The target is 2-C-methyl-D-erythritol 4-phosphate cytidylyltransferase from Verrucomicrobiota.

Target sequence: MGFDKIFAMLHGKPVLYWSIAGFQECADIHEIIVVTRAEKLDEVKKLVAAEKLTKVSAVVEGGAERHLSVWNGLRAIHAEGSQFVAIHDAARPLITPKLISACIALAKKNGSACCASPIPDTVKRASHENLVTEDVERQNLWAMQTPQIFSSALIMQAYASLMARNELVTDEVSAIQKIGKRVALLENDDYNFKITFPRDLPLAEQVIDIRNGQEKKR

Starting minibinder: RRKLKFDDDGDVILSPEEMEELMKEVEEIADEELPDDPEGREEFLRFVRIMFSGGFNGIGMAKEYLEKYGLEDLDDFIADNLNTLRTVAKYFRQ

This is the structural model for those sequences.
């Protein structure tokens, strides 16, 4: 009902467009599945066609929860030769082919890899009344980002088990850990923030402008 | 009676014959759970082929984890996977 961050405009194109474009331009990506709300299916299909996003093989309806949306996306994959699946937030439009490829390379070494950054701020735990209750040691705390890249066999088996047993997970990393596997972290030092508030839009536009200026100087 | 085999990373290894046995059962599940549903059947079987495309070296269950769930021999492991896939097939109904 409120701020629709996925369809908000950055330089005349929706946030979603920029998120897909990073993957479309990445040589290591061969198929893209877009998961969206039922009422947006036609709008996204039109965007994909108009922008000639040729790697997009399907636009599918999401579920009530994030893990159900991921499940729907996994079931829509057509590329049987693909050995890895990348899961990416549509609200992270500043993704780059370089970061995608780096994360893929790490996933090939470890089976799975996720973009993340160390938390620079002091962290505290609070009660539901917003009163500080505990110190949290910041060392080895990471802020998770996307893409999150997994062996296709691994993530599909994890989700098959999860869905068959009606287990709840908070994210893909948790699903992988439940089957006894580890996930590597790729430290990201570039802009890849999630569009969450309207004030994030001008910042994202500025990053795009800076990157374009750097490309022109080359 | 038949024991699970593991690679150096701790992932389950199935021989080509064992994989063929498993896939024959998966085809039967598809016929039973997705009758008169050629699109659902195709989607389900494609999902399973991708899931098994790294063989079971990509299944991701550590040996200790399989022991925790009582899946220490091949016949129990296959039976559990088939039960899982029977439930999964229902998600592919058109």
């Amino acid at each position: 009902m409120g701020f629709d961050k996925i369809f908000a405009m950055l330089h005349g194109k929706p946030v979603l467009y920029w998120s897909i474009a990073g993957f479309q331009e990445c040589a290591d990506i061969h198929e893209i599945i877009v998961v969206t709300r039922a009422e947006k299916l036609d709008e996204v299909k039109k965007l994909v066609a108009a922008e000639k996003l040729t790697k997009v093989s399907a636009v599918v309806e999401g579920g009530a929860e994030r893990h159900l949306s991921v499940w729907n996306g996994l079931r829509a994959i057509h590329a049987e030769g693909s050995q890895f699946v990348a899961i990416h937030d549509a609200a992270r439009p500043l993704i780059t082919p370089k970061l995608i490829s780096a994360c893929i390379a790490l996933a090939k070494k470890n089976g799975s890899a996720c973009c993340a950054s160390p938390i620079p701020d002091t962290v505290k735990r609070a009660s539901h009344e917003n009163l500080v209750t505990e110190d949290v040691e910041r060392q080895n705390l990471w802020a998770m980002q996307t893409p999150q890249i997994f062996s296709s066999a691994l993530i599909m088996q994890a989700y098959a088990s999860l869905m068959a047993r009606n287990e709840l997970v908070t994210d893909e990393v948790s699903a992988i850990q439940k089957i006894g596997k580890r996930v590597a972290l790729l430290e990201n030092d570039d802009y890849n923030f999630k569009i969450t508030f309207p004030r994030d839009l001008p910042l994202a536009e500025q990053v795009i402008d800076i990157r374009n200026g750097q490309e022109k100087k080359r | 009676r038949r024991k699970l085999k593991f690679d150096d990373d701790g992932d389950v290894i199935l021989s080509p014959e064992e994989m063929e046995e498993l896939m024959k059962e998966v085809e039967e599940i598809a016929d039973e759970e997705l009758p008169d549903d050629p699109e659902g059947r195709e989607e389900f079987l494609r999902f399973v082929r991708i899931m098994f495309s790294g063989g079971f070296n990509g299944i991701g269950m550590a040996k200790e984890y399989l022991e925790k769930y009582g899946l220490e021999d091949l016949d129990d492991f296959i039976a559990d996977n088939l039960n899982t896939l029977r439930t999964v097939a229902k998600y592919f109904r058109q």

All structures and binding effects here are computed rather than measured, so they may be mistaken.

## Trial 1

The mutations are I50→K, Y65→F and F92→L. Binder I50 rests against target I77, E80 and M156, binder Y65 against target K178 and I179, and binder F92 against target R75.

My guess, from the prediction, is that these mutations greatly weaken binding. No reliable pose emerges. Lysine may bury a charge in a largely nonpolar patch, though its effect is not isolated. The starting design stays.

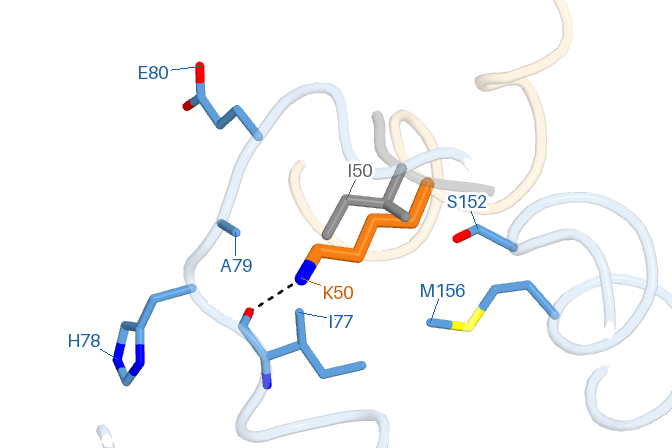
I50→K near target I77, E80 and M156, with the old side chain gray, the new one orange and target residues blue. Throughout, dashed lines are the polar contacts of just the one model drawn; a bond that most other predictions lack is treated as absent in the text.

## Trial 2

Next come K5→N and V88→I. Binder K5 has no lasting target contact, while V88, in helix 4, touches target W71 and A160.

With this pair, predicted binding appears enhanced. I88 keeps those partners and adds target M163 and A164, so its extra carbon probably fills nonpolar space. N5 makes no steady contact. Both mutations carry forward.

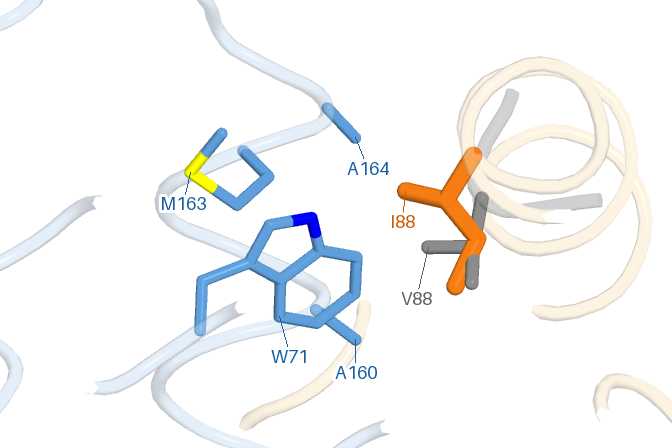
V88→I with target W71, A160, M163 and A164.

## Trial 3

This trial combines I59→F, T87→I and Y91→R. Binder I59 grazes target Q157, and T87 touches target A164. Binder Y91 lies against target W71, R75 and M163.

Under these mutations, predicted affinity moves downward. F59 reaches target A160 and S161, and I87 adds target E167 and L168. R91 hydrogen-bonds to target M163's backbone but stops packing against R75. Losing the ring, and placing a positive charge near target R75, may outweigh the gains. None is kept.

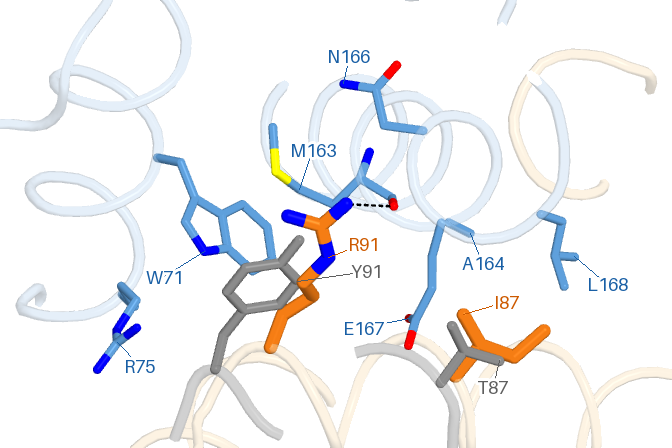
Y91→R and T87→I with target W71, R75, M163, A164, E167 and L168.

## Trial 4

The mutations are F47→Y, N57→V and G58→N. Binder F47, in helix 2, sits among target W71, L74, R75 and M156. Binder loop residue N57 has a backbone hydrogen bond to target Q157, which G58 only brushes.

Going by the prediction, my guess is that this set strengthens binding. Y47 keeps its packing and hydrogen-bonds to target M156's backbone, while the bond to target Q157 passes to binder N58. The new hydroxyl is a plausible contributor, but is not tested alone. All three carry forward.

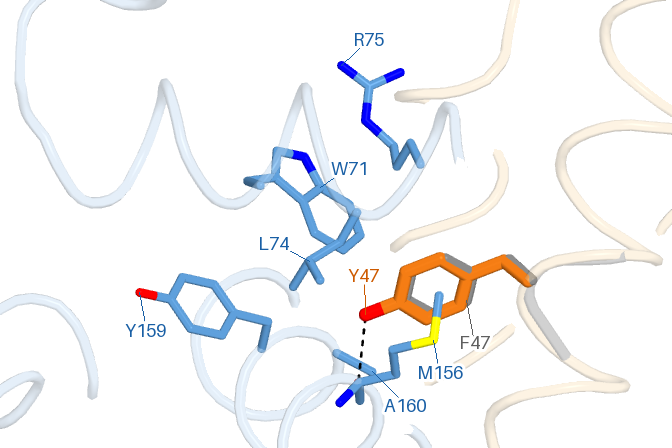
F47→Y with target W71, L74, R75 and M156.

## Trial 5

Consider E28→K, D76→E and T84→I. Of these binder residues, only T84, in helix 4, steadily touches the target, at A160 and A164.

In their presence, modelled binding appears enhanced. I84 touches only target A164, and K28 and E76 have no steady partners. Elsewhere, binder F52 gains packing against target Q157, and binder F56 against target A153 and L154. A shift in seating may explain the gain, but no single mutation can be credited. All three carry forward.

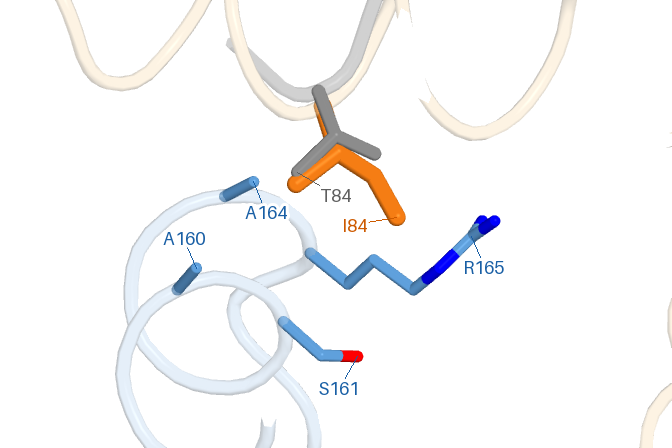
T84→I with target A160, S161, A164 and R165.

## Trial 6

V12→F and I59→R both alter binder loops. V12 has no regular target partner, and I59 leans on target Q157.

Under this pair, computed affinity falls. Neither new residue holds a contact, and binder F52 and F56 lose the packing they just gained. Isoleucine at 59 may help seat this region. The best design so far stands.

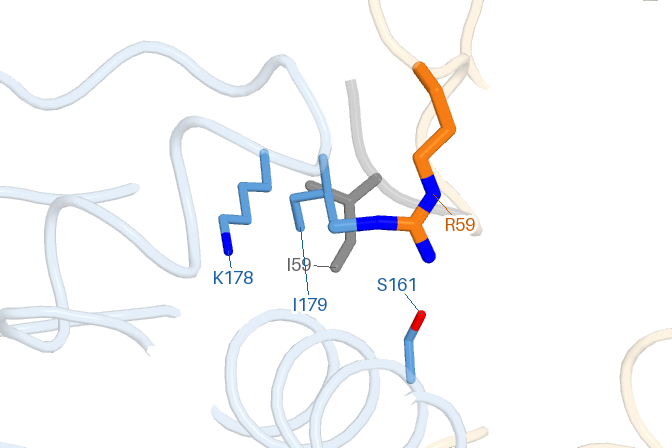
I59→R with target S161, K178 and I179, the old binder overlaid on the new pose.

## Trial 7

The mutations are F6→L in a loop, K63→D in helix 3 and F77→I in helix 4. None of these binder residues steadily touches the target.

My guess from the modelling is that they weaken binding sharply. The replacements also lack steady contacts, yet binder R46 loses target H78 and binder Y47 loses target L74, despite gains elsewhere. Perhaps the original residues support the binder's fold. The set is dropped.

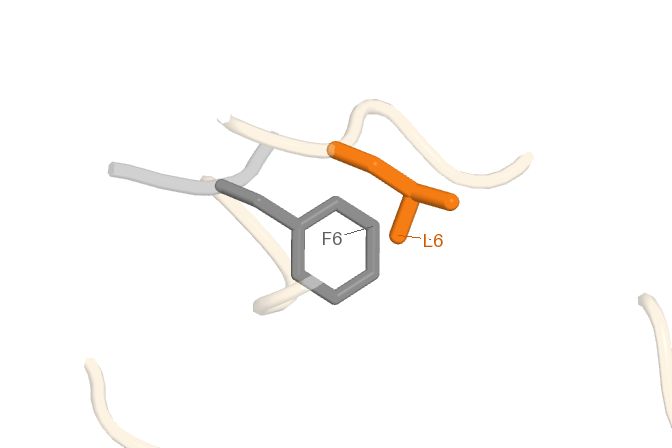
F6→L, with no target residue near enough to draw.

## Trial 8

V12→F returns, now with K68→R in helix 3. Neither original binder residue has a persistent target contact.

With these mutations present, predicted binding appears diminished. Neither replacement gains a partner, so the contacts do not explain the result. Both are discarded.

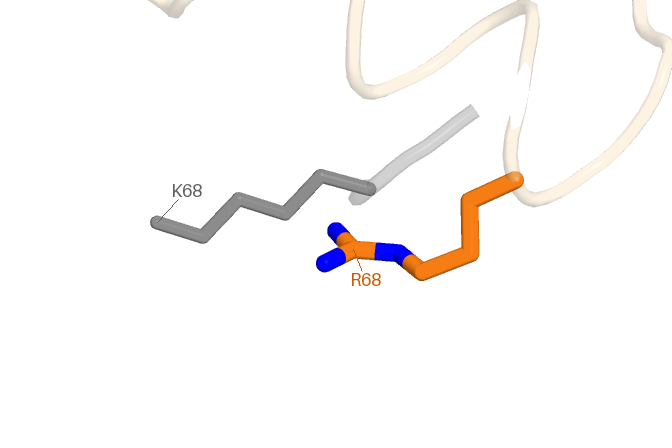
K68→R, the old binder overlaid on the new pose, with no target residue in range.

## Trial 9

Here the mutations are I50→E, D80→S and I84→V. Binder I50 contacts target I77, E80 and M156, and binder I84 contacts target A164. Binder D80 has no steady partner at this stage.

Under this set, predicted affinity drops steeply, and the binder cannot be placed with confidence. Glutamate may be repelled by target E80. Since lysine also appears in a poorly faring variant, position 50 more likely needs to be nonpolar. Nothing carries forward.

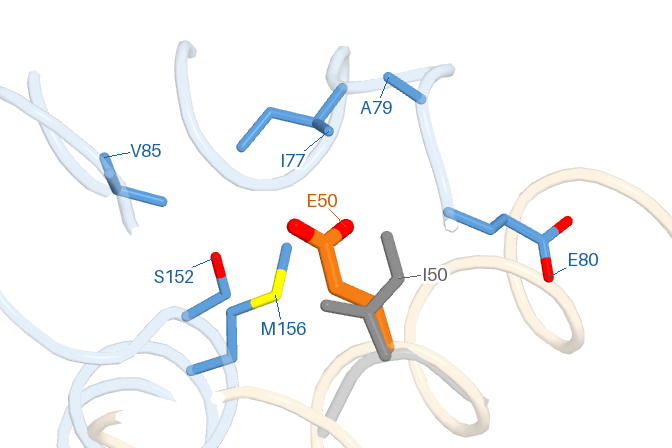
I50→E overlaid on the earlier pose, with target I77, E80 and M156.

## Trial 10

Next are R46→E, V57→Q and F92→H. Binder R46 hydrogen-bonds to target I77's backbone and lies along target H78 and E80. Binder V57 skims target Q157, and F92 covers target W71 and R75.

In their presence, computed binding appears greatly diminished, with no dependable pose. Charge reversal beside target E80 is a likely cause, though the more polar ring at 92 could contribute. The best design so far is unchanged.

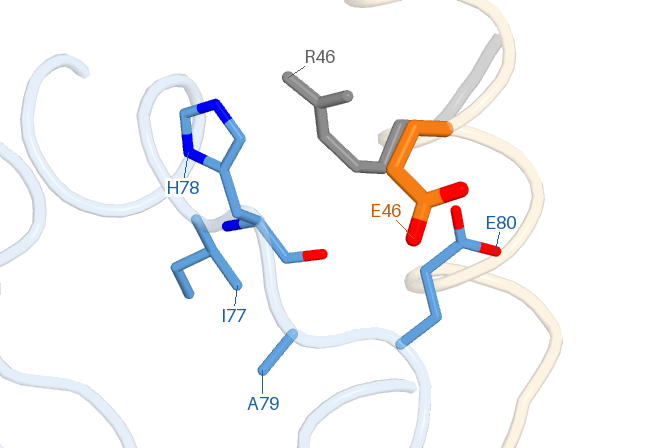
R46→E overlaid on the earlier pose, with target I77, H78, A79 and E80.

## Trial 11

This trial makes M51→I, F56→Y and I59→N. Binder M51 touches target M156, Q157 and A160, binder F56 touches target A153, L154 and Q157, and binder I59 also meets Q157.

My guess, following the prediction, is that binding weakens. I51 misses target A160, Y56 holds no contact, and N59 only grazes the target. Shorter reach at 51 and a more polar loop probably loosen this patch. None is retained.

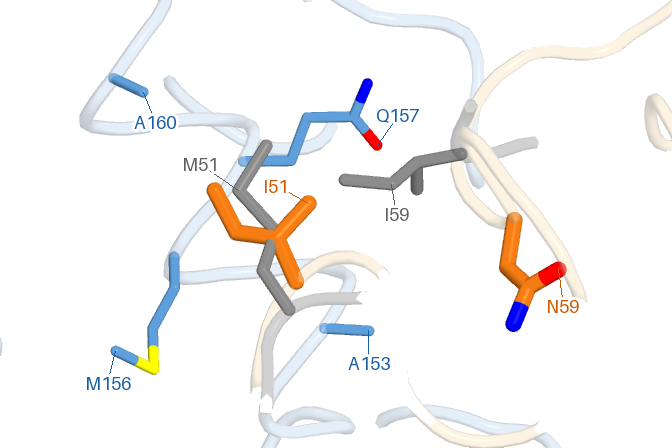
I59→N and M51→I with target A153, M156, Q157 and A160, the old binder overlaid on the new pose.

## Trial 12

The mutations are M51→Q, S53→D and I88→L. Binder M51 spans target M156, Q157 and A160, and S53 brushes target A153. Binder I88 fits against target W71, A160, M163 and A164.

With these changes, predicted binding appears much diminished, and no convincing pose is found. Added polarity at 51 and 53 may suit this surface poorly, or leucine's branching may spoil the fit at 88. All three are dropped.

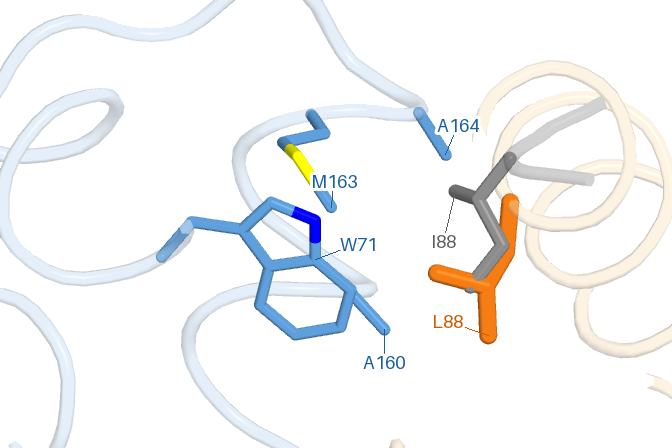
I88→L with target W71, A160, M163 and A164.

## Trial 13

Now take Y47→F, F56→M and D80→Q. Binder Y47 packs among target W71, L74, R75 and M156 and hydrogen-bonds to M156's backbone. Binder F56 covers target A153, L154 and Q157, while binder D80 lacks a steady partner.

Under these mutations, modelled affinity moves downward. F47 keeps the packing but loses the hydrogen bond, M56 packs only against target L154, and Q80 gains nothing. This fits a useful hydroxyl at 47, although losing the ring at 56 could matter as much. The set is not kept.

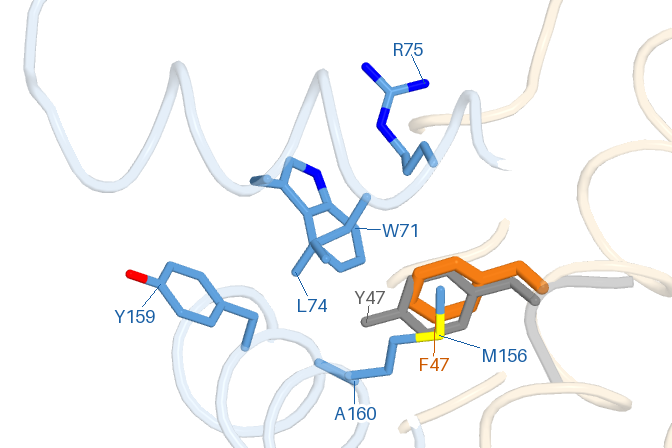
Y47→F with target W71, L74, R75 and M156.

## Trial 14

The mutations are R46→K, G60→R and Y91→H. Binder R46 bonds to target I77's backbone, G60 has no steady contact, and Y91 rests on target W71, R75 and M163.

From the prediction, my guess is that they weaken binding. K46 loses the backbone bond, and H91 hydrogen-bonds to target W71 but leaves M163. R60 reaches target K178 and K181. The new contacts apparently do not repay the losses, and the best design so far stays.

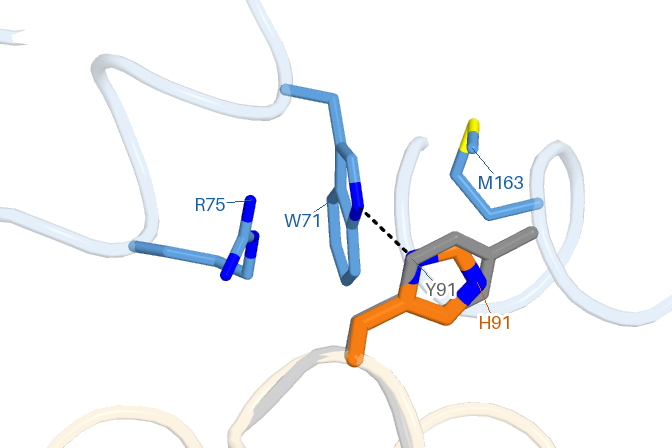
Y91→H with target W71, R75 and M163.

## Trial 15

This trial combines M51→V, I84→D and Y91→E. Binder M51 meets target M156, Q157 and A160, I84 meets target A164, and Y91 meets target W71, R75 and M163.

In their presence, predicted binding appears severely diminished, leaving no trustworthy pose. Acidic side chains probably suit these largely nonpolar sites poorly, and valine may be too short at 51. None carries forward.

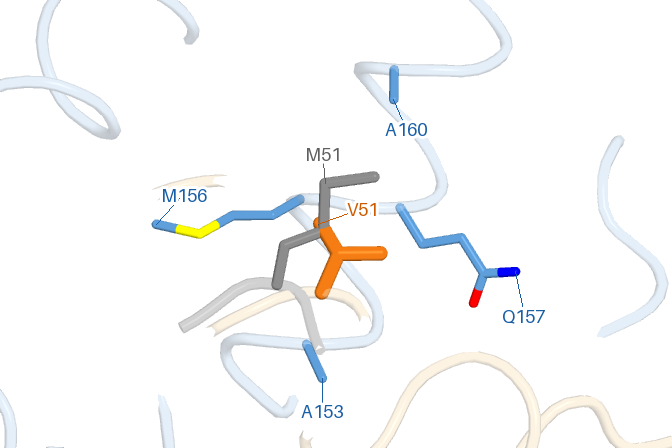
M51→V with target A153, M156, Q157 and A160.

## What the predictions favor

The best design overall comes from trial 5 and is predicted to bind far better than the start. It carries K5→N, E28→K, F47→Y, N57→V, G58→N, D76→E, T84→I and V88→I.

Final sequence: RRKLNFDDDGDVILSPEEMEELMKEVEKIADEELPDDPEGREEFLRYVRIMFSGGFVNIGMAKEYLEKYGLEDLDEFIADNLNILRTIAKYFRQ

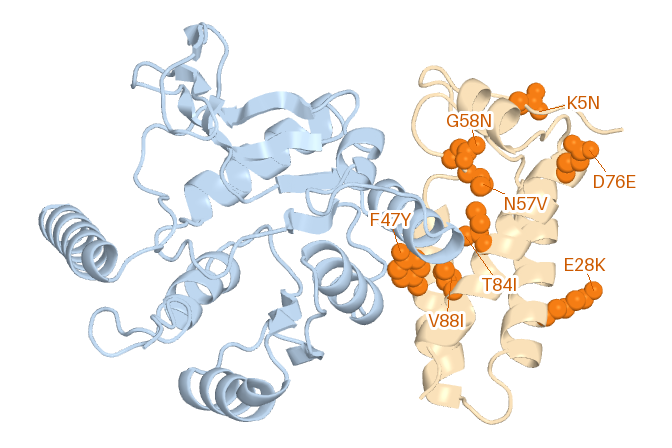
The final complex, with the target pale blue, the binder pale orange and side chains changed from the start as orange spheres.

The predictions favor nonpolar coverage of target W71 and the helix face from A153 to A164. On the binder, this means tyrosine at 47, which also supplies a hydrogen bond, isoleucine at 50, 84 and 88, the reach of methionine at 51, and large aromatic rings at 91 and 92. Binder F52, F56 and I59 gather around target Q157. Beside target E80, arginine is favored: binder R46 bonds to the neighboring backbone, and R49 forms a salt bridge.

Because mutations come in groups, these preferences are inferences. The predictions argue against charge at binder position 50, acidic residues at 46, 84 or 91, shorter or more polar residues at 51, and trading established packing for new polar contacts. Positions outside the interface also deserve care, since changing them alone can sharply lower predicted affinity.